Designing an antibody against the alkaline proteinase inhibitor of Yersinia ruckeri

An arginine stands on a strand of the target, the alkaline proteinase inhibitor of Yersinia ruckeri, in a site that mixes charged and hydrophobic side chains. The binder is an antibody Fv.

Target sequence: SSLVLPKVGDLSGQWQLQLNVSGAKICDIELKNTPITPDLIWHASGDTDCLSQLLGSAPQGWRPTPDGIMLTDETGSAVAFFERAQNGYENTLPDDAGVIVLRRVQE

Starting design: VH: EVQLVESGGGLVQPGGSLKLSCAASGFTFSNKGMNWVRQAPGKGLEWVARIWGKADNYDTYYADSVKDRFTISRDDSKNTAYLQMNNLKTEDTAVYYCARPYYAGKDLYSYWGQGTLVTVSS VL: QTVVTQEPSLTVSPGGTVTLTCGSSTGAVGYEYEANWVQQKPGQAPRGLIGSFTDRASGTPARFSGSLLGGKAALTLSGVQPEDEAEYYCLLDSVNYMVFGGGTKLTVL

Predicted starting complex, target first:
Amino acid sequence: SSLVLPKVGDLSGQWQLQLNVSGAKICDIELKNTPITPDLIWHASGDTDCLSQLLGSAPQGWRPTPDGIMLTDETGSAVAFFERAQNGYENTLPDDAGVIVLRRVQE
Amino acid sequence: EVQLVESGGGLVQPGGSLKLSCAASGFTFSNKGMNWVRQAPGKGLEWVARIWGKADNYDTYYADSVKDRFTISRDDSKNTAYLQMNNLKTEDTAVYYCARPYYAGKDLYSYWGQGTLVTVSS
Amino acid sequence: QTVVTQEPSLTVSPGGTVTLTCGSSTGAVGYEYEANWVQQKPGQAPRGLIGSFTDRASGTPARFSGSLLGGKAALTLSGVQPEDEAEYYCLLDSVNYMVFGGGTKLTVL
Repeated sequence: SSLVLPKVGDLSGQWQLQLNVSGAKICDIELKNTPITPDLIWHASGDTDCLSQLLGSAPQGWRPTPDGIMLTDETGSAVAFFERAQNGYENTLPDDAGVIVLRRVQE
Repeated sequence: EVQLVESGGGLVQPGGSLKLSCAASGFTFSNKGMNWVRQAPGKGLEWVARIWGKADNYDTYYADSVKDRFTISRDDSKNTAYLQMNNLKTEDTAVYYCARPYYAGKDLYSYWGQGTLVTVSS
Repeated sequence: QTVVTQEPSLTVSPGGTVTLTCGSSTGAVGYEYEANWVQQKPGQAPRGLIGSFTDRASGTPARFSGSLLGGKAALTLSGVQPEDEAEYYCLLDSVNYMVFGGGTKLTVL
């Protein structure tokens, strides 16, 4: 077993969020390397209207966790959590309402 | 409603074996890391083992105290995690919980079962 | 592997404020760990209170708040009630292990 917690620098960069249904809008988000709270919360920014519609509020922060990526408000409270999955990071909605996928933008 | 239900506990002699089950319901199981945590009578909580989900190739980790004696596994088609306990010792006597201490997002729950008692005694 | 240290016991008057701390033997607690707080009353299963350092689990009263203070996870109870008398465990959750502290017995007098 060799699973290792990714570093902030490994996960920072340009990402996209999309509900996994046909025709769903893609929301851009940047996970920044700039801290809000040292050693705990880093800045996130992106398409505020798109992210608010998709997630219920636009995240202002993020951090890695042992099992995924947490998007947060500026105080560190969870906005949405994305577990490691085969197709990137996923937030599985209850009652088969779908899956929101967080994926890195390839340059 | 999220539920975790442990079963399979009982009385066993030292050197014996038991297999515990943790049946999960009310959430999507396959991507969740699952843990066994135990509590000996009158003692604190002690982590025992973890199995990660499919995306992490079901990687497993164990506390040193149980390494090479216990095996954690899962069957995602049954939403169930297991703990195979071999070569049991009296110090393994405890209530065994399956747990995911925190689940973030729209379901801000800590998932704990009610536990199953394992007694290792002559 | 880290050793997680908590105050063995604390006493607080009803209506008072108390802060429980959770330290790591390997240095300051940071994001490489998820810090969680768990409440346990006698004869009961553990109950999650706070996850991810600050997030209240469903049903956790607003008087409980979690934070990161001076390199330690902290649980602050403001306006303590008699029913808050319990044992409180901190756990630090990492990729390859989870470590519980020894627990803090909170007495409300």

That arginine is target R63. Antibody residues are marked heavy or light and numbered sequentially along each chain. Every structure and change in binding here is computed, and none is measured. Each round alters the template, meaning the best design so far, and is compared with it.

Round 1. Problem: What does heavy Y103→H do in CDR-H3? Solution: Predicted binding is about the same, and the template stays. The tyrosine only grazes target E83, whereas histidine hydrogen-bonds to target D67 and rests against target F81. New contacts need not add up to an advantage.

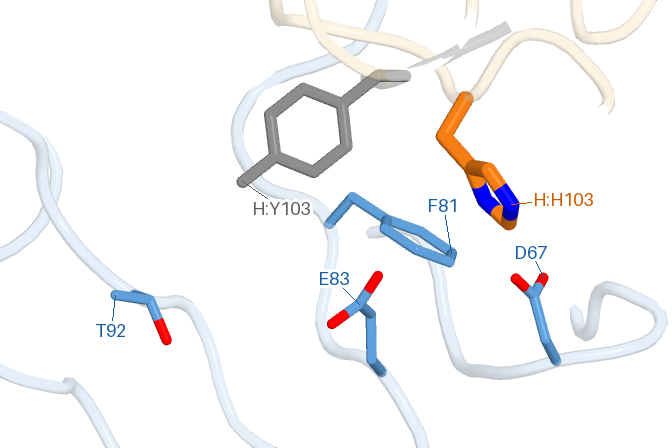
Heavy Y103→H, with the old side chain gray, the new one orange, and target D67, F81, E83 and T92 blue. Only one of the repeated predictions is pictured each time, with dashes for its possible hydrogen bonds; the discussion ignores those that don't recur across predictions.

Round 2. Problem: How do light Y31→Q and E34→L fare together in CDR-L1? Solution: The modelled interaction holds level, and neither is kept. Glutamine retains the tyrosine's contacts with target V8 and W42, but loses target L5, D39 and P64 and the hydrogen bonds to the target backbone. Leucine lies against target T65 and P66, as glutamate does. The pose shifts, and new heavy-chain contacts may offset the losses.

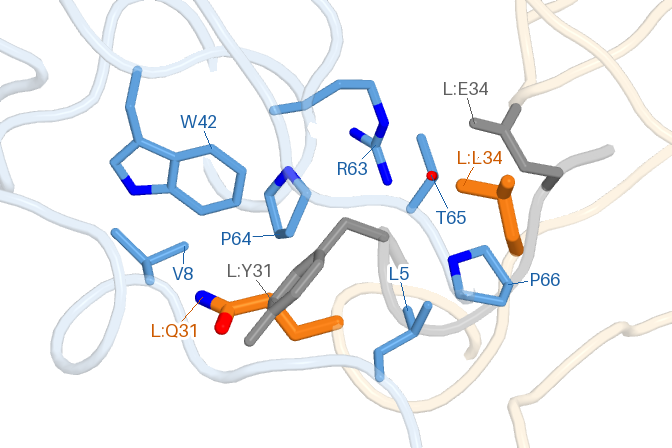
Light Y31→Q and E34→L, with target L5, V8, W42, P64, T65 and P66.

Round 3. Problem: What if heavy A104→D adds a charge to CDR-H3? Solution: The variant is predicted to bind about as well, so the template stands. Aspartate touches target M70 and F81 just as alanine does, and these hydrophobic neighbours offer its charge no partner.

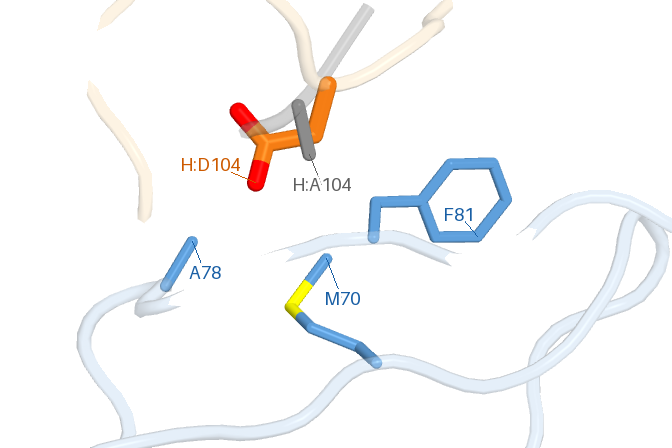
Heavy A104→D, with target M70, A78 and F81.

Round 4. Problem: What follows from the smaller ring of heavy W52→Y in CDR-H2? Solution: Predicted binding hardly moves, and tryptophan stays. It spans target L3, P66 and D67, while tyrosine reaches only the leucine. Contacts gained elsewhere, with target Q86 and S1, may compensate.

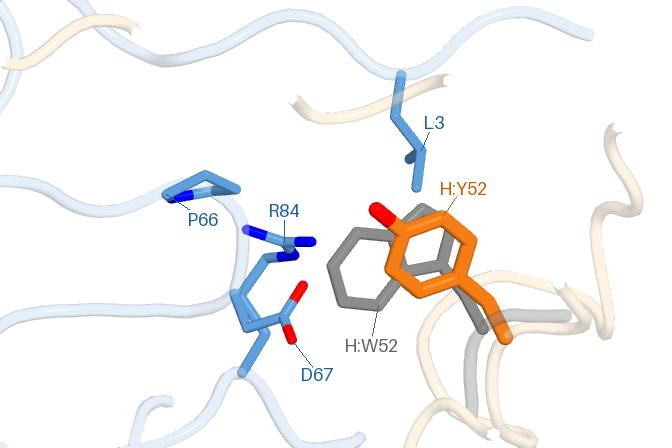
Heavy W52→Y, with target L3, P66, D67 and R84.

Round 5. Problem: What does light G30→T do in CDR-L1? Solution: The design is predicted to bind better and becomes the template. Glycine scarcely reaches target D39, but threonine settles against it. The added side chain probably improves the fit to this target loop.

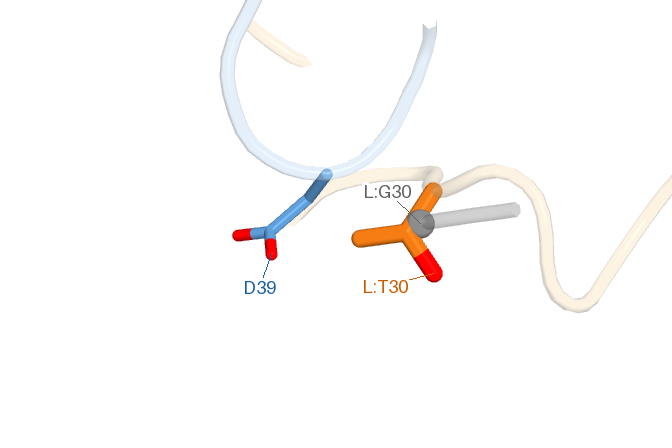
Light G30→T, with target D39.

Round 6. Problem: How does heavy A104→D fare alongside light T54→I in CDR-L2? Solution: The modelled interaction gets much stronger, and both substitutions carry forward. Threonine only brushes target G76 and S77, while isoleucine sits against the glycine, whose lack of a side chain leaves room for bulk. Heavy 104 gives up target F81 and has no lasting contact. The neutral result in round 3 points toward isoleucine, but that template differs and isoleucine is not tested alone, so the credit stays with the pair.

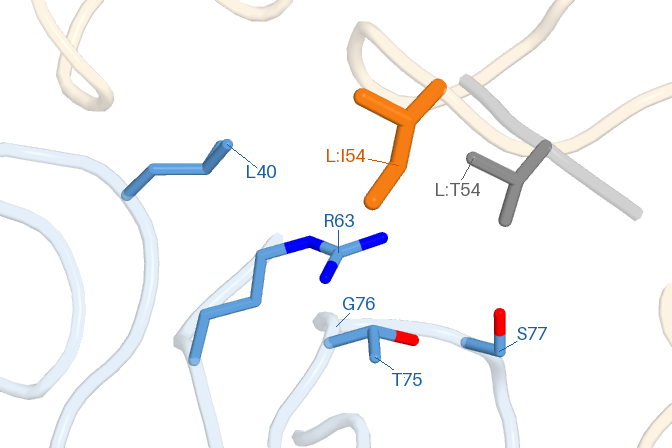
Light T54→I, with target L40, R63, T75, G76 and S77.

Round 7. Problem: What happens when heavy D56→N turns an acid into an amide in CDR-H2? Solution: The variant is predicted to bind far worse and is dropped. Aspartate forms a salt bridge with target R84 and touches target L3. Asparagine hydrogen-bonds to the arginine, but the pose shifts and several heavy-chain residues lose hold of the target's N-terminus. Since the side chains are similar in size, the charge probably anchors this region.

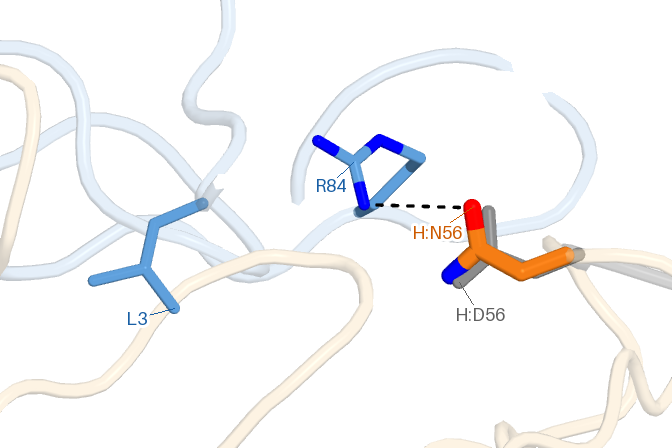
Heavy D56→N, with target L3 and R84.

Round 8. Problem: What does light S52→V do in CDR-L2? Solution: The modelled interaction gets much weaker, so serine stays. Serine hydrogen-bonds to target R63 through backbone and side chain, whereas valine merely leans on it. Light Y31 also loses target D39. A small polar residue seems to suit the arginine, although the side-chain bond alone is unlikely to explain this, since it lapses in round 5 with no net cost.

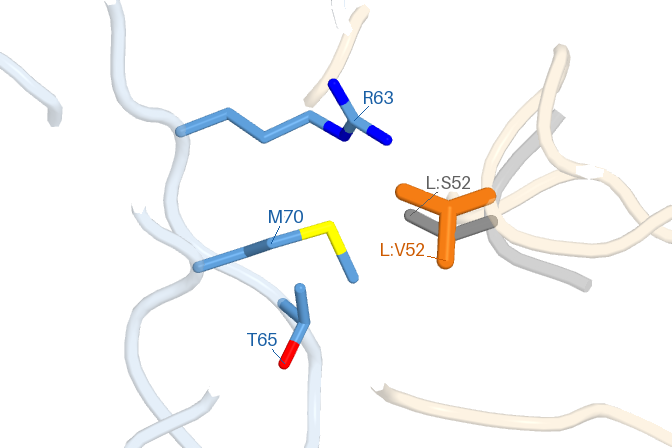
Light S52→V, with target R63, T65 and M70.

Round 9. Problem: What comes of light Y33→Q in CDR-L1? Solution: This variant is predicted to bind better, and it is the new template. Neither side chain keeps a contact with the target, so direct contacts do not explain the gain. Neighbouring light E32 now meets target K7, which suggests an effect through the loop.

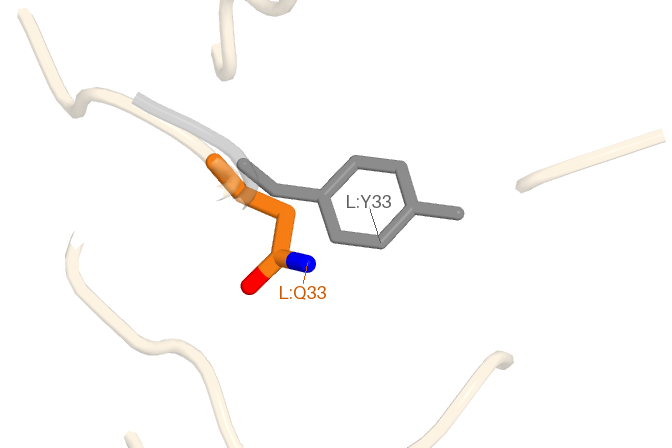
Light Y33→Q, with no target residue near enough to draw.

Round 10. Problem: What if light D55→Y puts a ring into CDR-L2? Solution: Predicted binding is far worse, and the substitution is discarded. Aspartate makes a salt bridge with target R63 and a hydrogen bond to the backbone of target A78. Tyrosine instead lies against target M70 and G76, bonding to the glycine's backbone. These contacts apparently cannot replace those of the carboxylate.

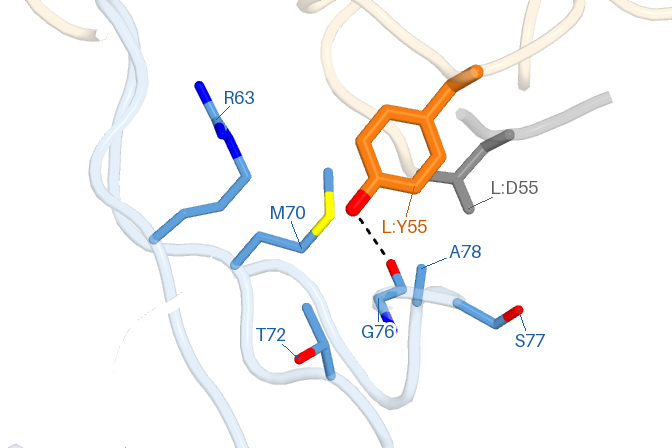
Light D55→Y, with target R63, M70, G76 and A78.

Round 11. Problem: How does heavy W52→Y fare with heavy Y102→M in CDR-H3? Solution: The modelled interaction gets weaker, and the template stands. Tyrosine at heavy 52 again loses target P66 and D67, and methionine gives up the contacts of heavy Y102 with target D67 and F81. The salt bridge from heavy R100 to target D67 also goes. The combined retreat from that aspartate may be the cause, but neither substitution can be blamed alone.

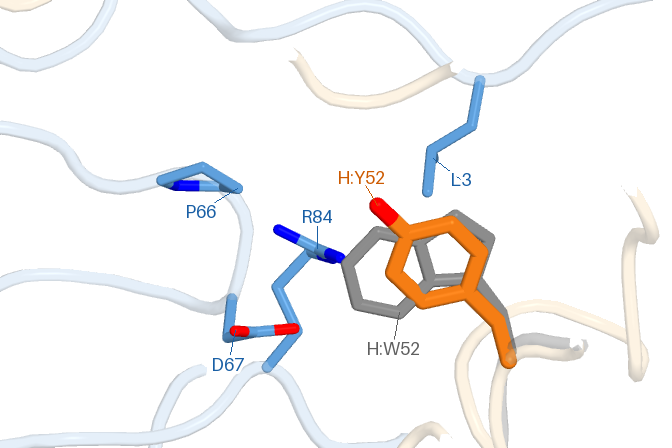
Heavy W52→Y, with target L3, P66, D67 and R84.

Round 12. Problem: What does heavy Y102→N do by itself? Solution: Predicted binding is essentially unchanged, and it is not adopted. Asparagine trades the ring's contacts with target D67 and F81 for a hydrogen bond to the aspartate. Heavy Y103 and G105 pick up target F81 while heavy R100 loses its salt bridge, perhaps an even exchange.

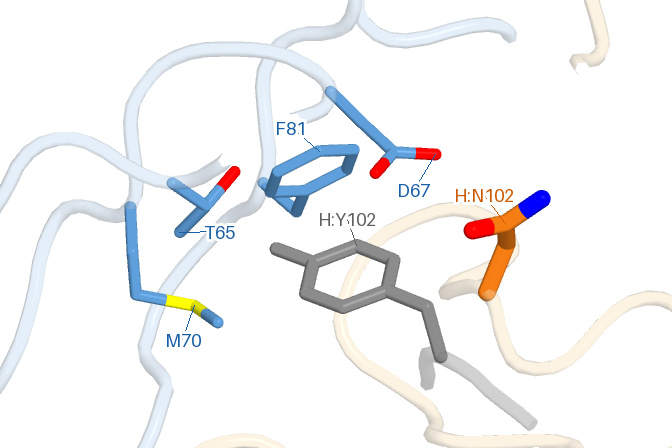
Heavy Y102→N, with target T65, D67, M70 and F81.

Round 13. Problem: What about heavy Y102→L? Solution: The modelled interaction gets slightly stronger, and leucine joins the template. It makes no persistent target contact, but heavy Y103 takes over target F81 and the heavy R100 salt bridge survives. That bridge, missing in the methionine and asparagine variants, may help explain the difference.

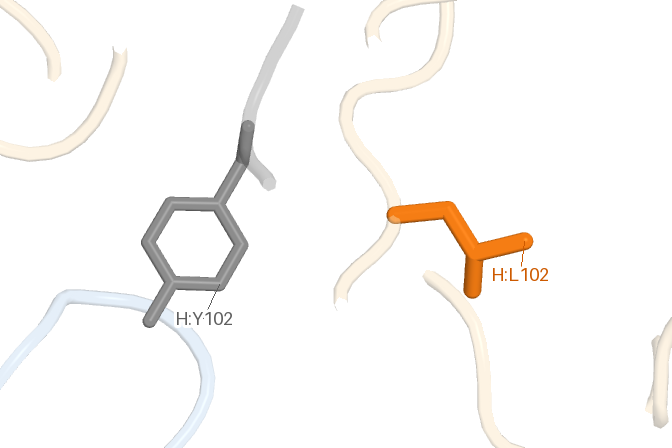
Heavy Y102→L, with the old binder laid onto the new pose and no target residue near enough to draw.

Round 14. Problem: What does the added bulk of heavy A55→Y do in CDR-H2? Solution: The design is predicted to bind much as before, so alanine remains. Tyrosine keeps the contact with target A85 and extends to target Q86, but covering more of this loop seems to bring little.

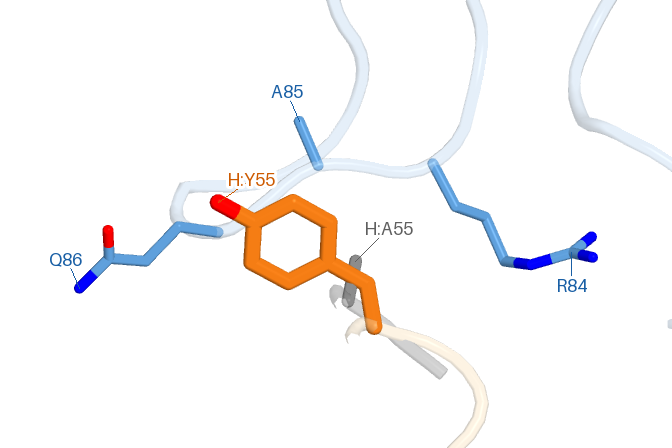
Heavy A55→Y, with target R84, A85 and Q86.

Round 15. Problem: What happens with light F53→L in CDR-L2? Solution: The modelled interaction gets far weaker, and phenylalanine stays. Either side chain touches target L40, so that contact alone does not explain the drop. Elsewhere, light Y31 loses target V8 and heavy R100 loses target D67, hinting that the ring helps seat the wider interface.

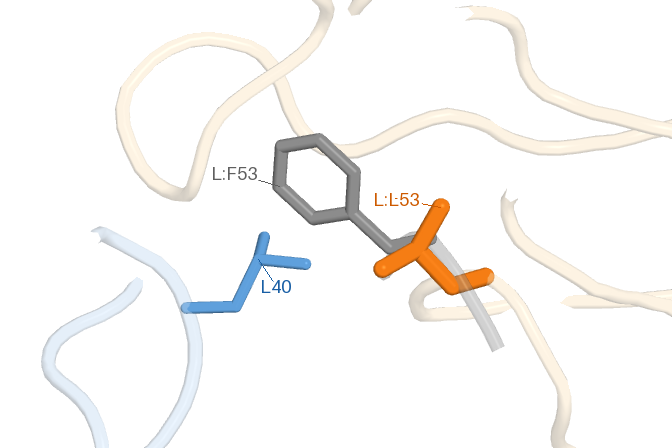
Light F53→L, with target L40.

The best design is the template from round 13, carrying light G30→T, Y33→Q and T54→I with heavy Y102→L and A104→D. It is predicted to bind far better than the start, and its interface is modelled with confidence.

Final design: VH: EVQLVESGGGLVQPGGSLKLSCAASGFTFSNKGMNWVRQAPGKGLEWVARIWGKADNYDTYYADSVKDRFTISRDDSKNTAYLQMNNLKTEDTAVYYCARPLYDGKDLYSYWGQGTLVTVSS VL: QTVVTQEPSLTVSPGGTVTLTCGSSTGAVTYEQEANWVQQKPGQAPRGLIGSFIDRASGTPARFSGSLLGGKAALTLSGVQPEDEAEYYCLLDSVNYMVFGGGTKLTVL

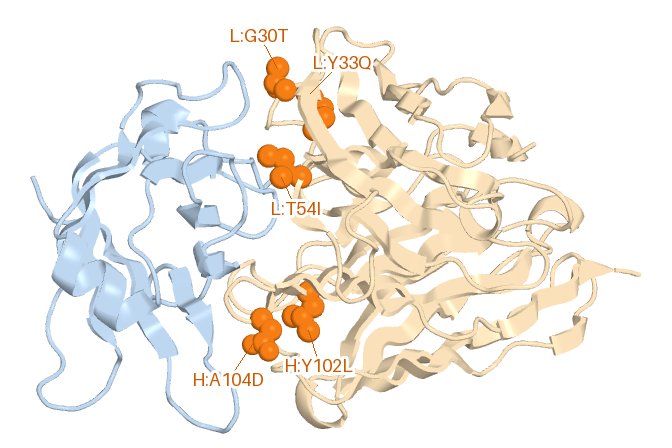
The final complex, with the target pale blue, the binder pale orange and side chains that differ from the start as orange spheres.

The predictions favor acids facing the target's arginines: aspartate at light 55 for target R63, supported by a small polar serine at light 52, and aspartate at heavy 56 for target R84. Around target D39, L40 and G76, they favor threonine at light 30, an aromatic ring at light 53 and probably isoleucine at light 54. In the final model, heavy R100 and K32 pair with target D67 and E83, while light Y31, heavy W52 and heavy Y103 cover hydrophobic patches, though each of those rings is replaced in some variant without clear cost. Light Q33 and, slightly, heavy L102 appear to help indirectly. The predictions argue against removing the acids that face the arginines, placing valine at light 52, trading the light 53 ring for leucine, or giving up several contacts with target D67 at once.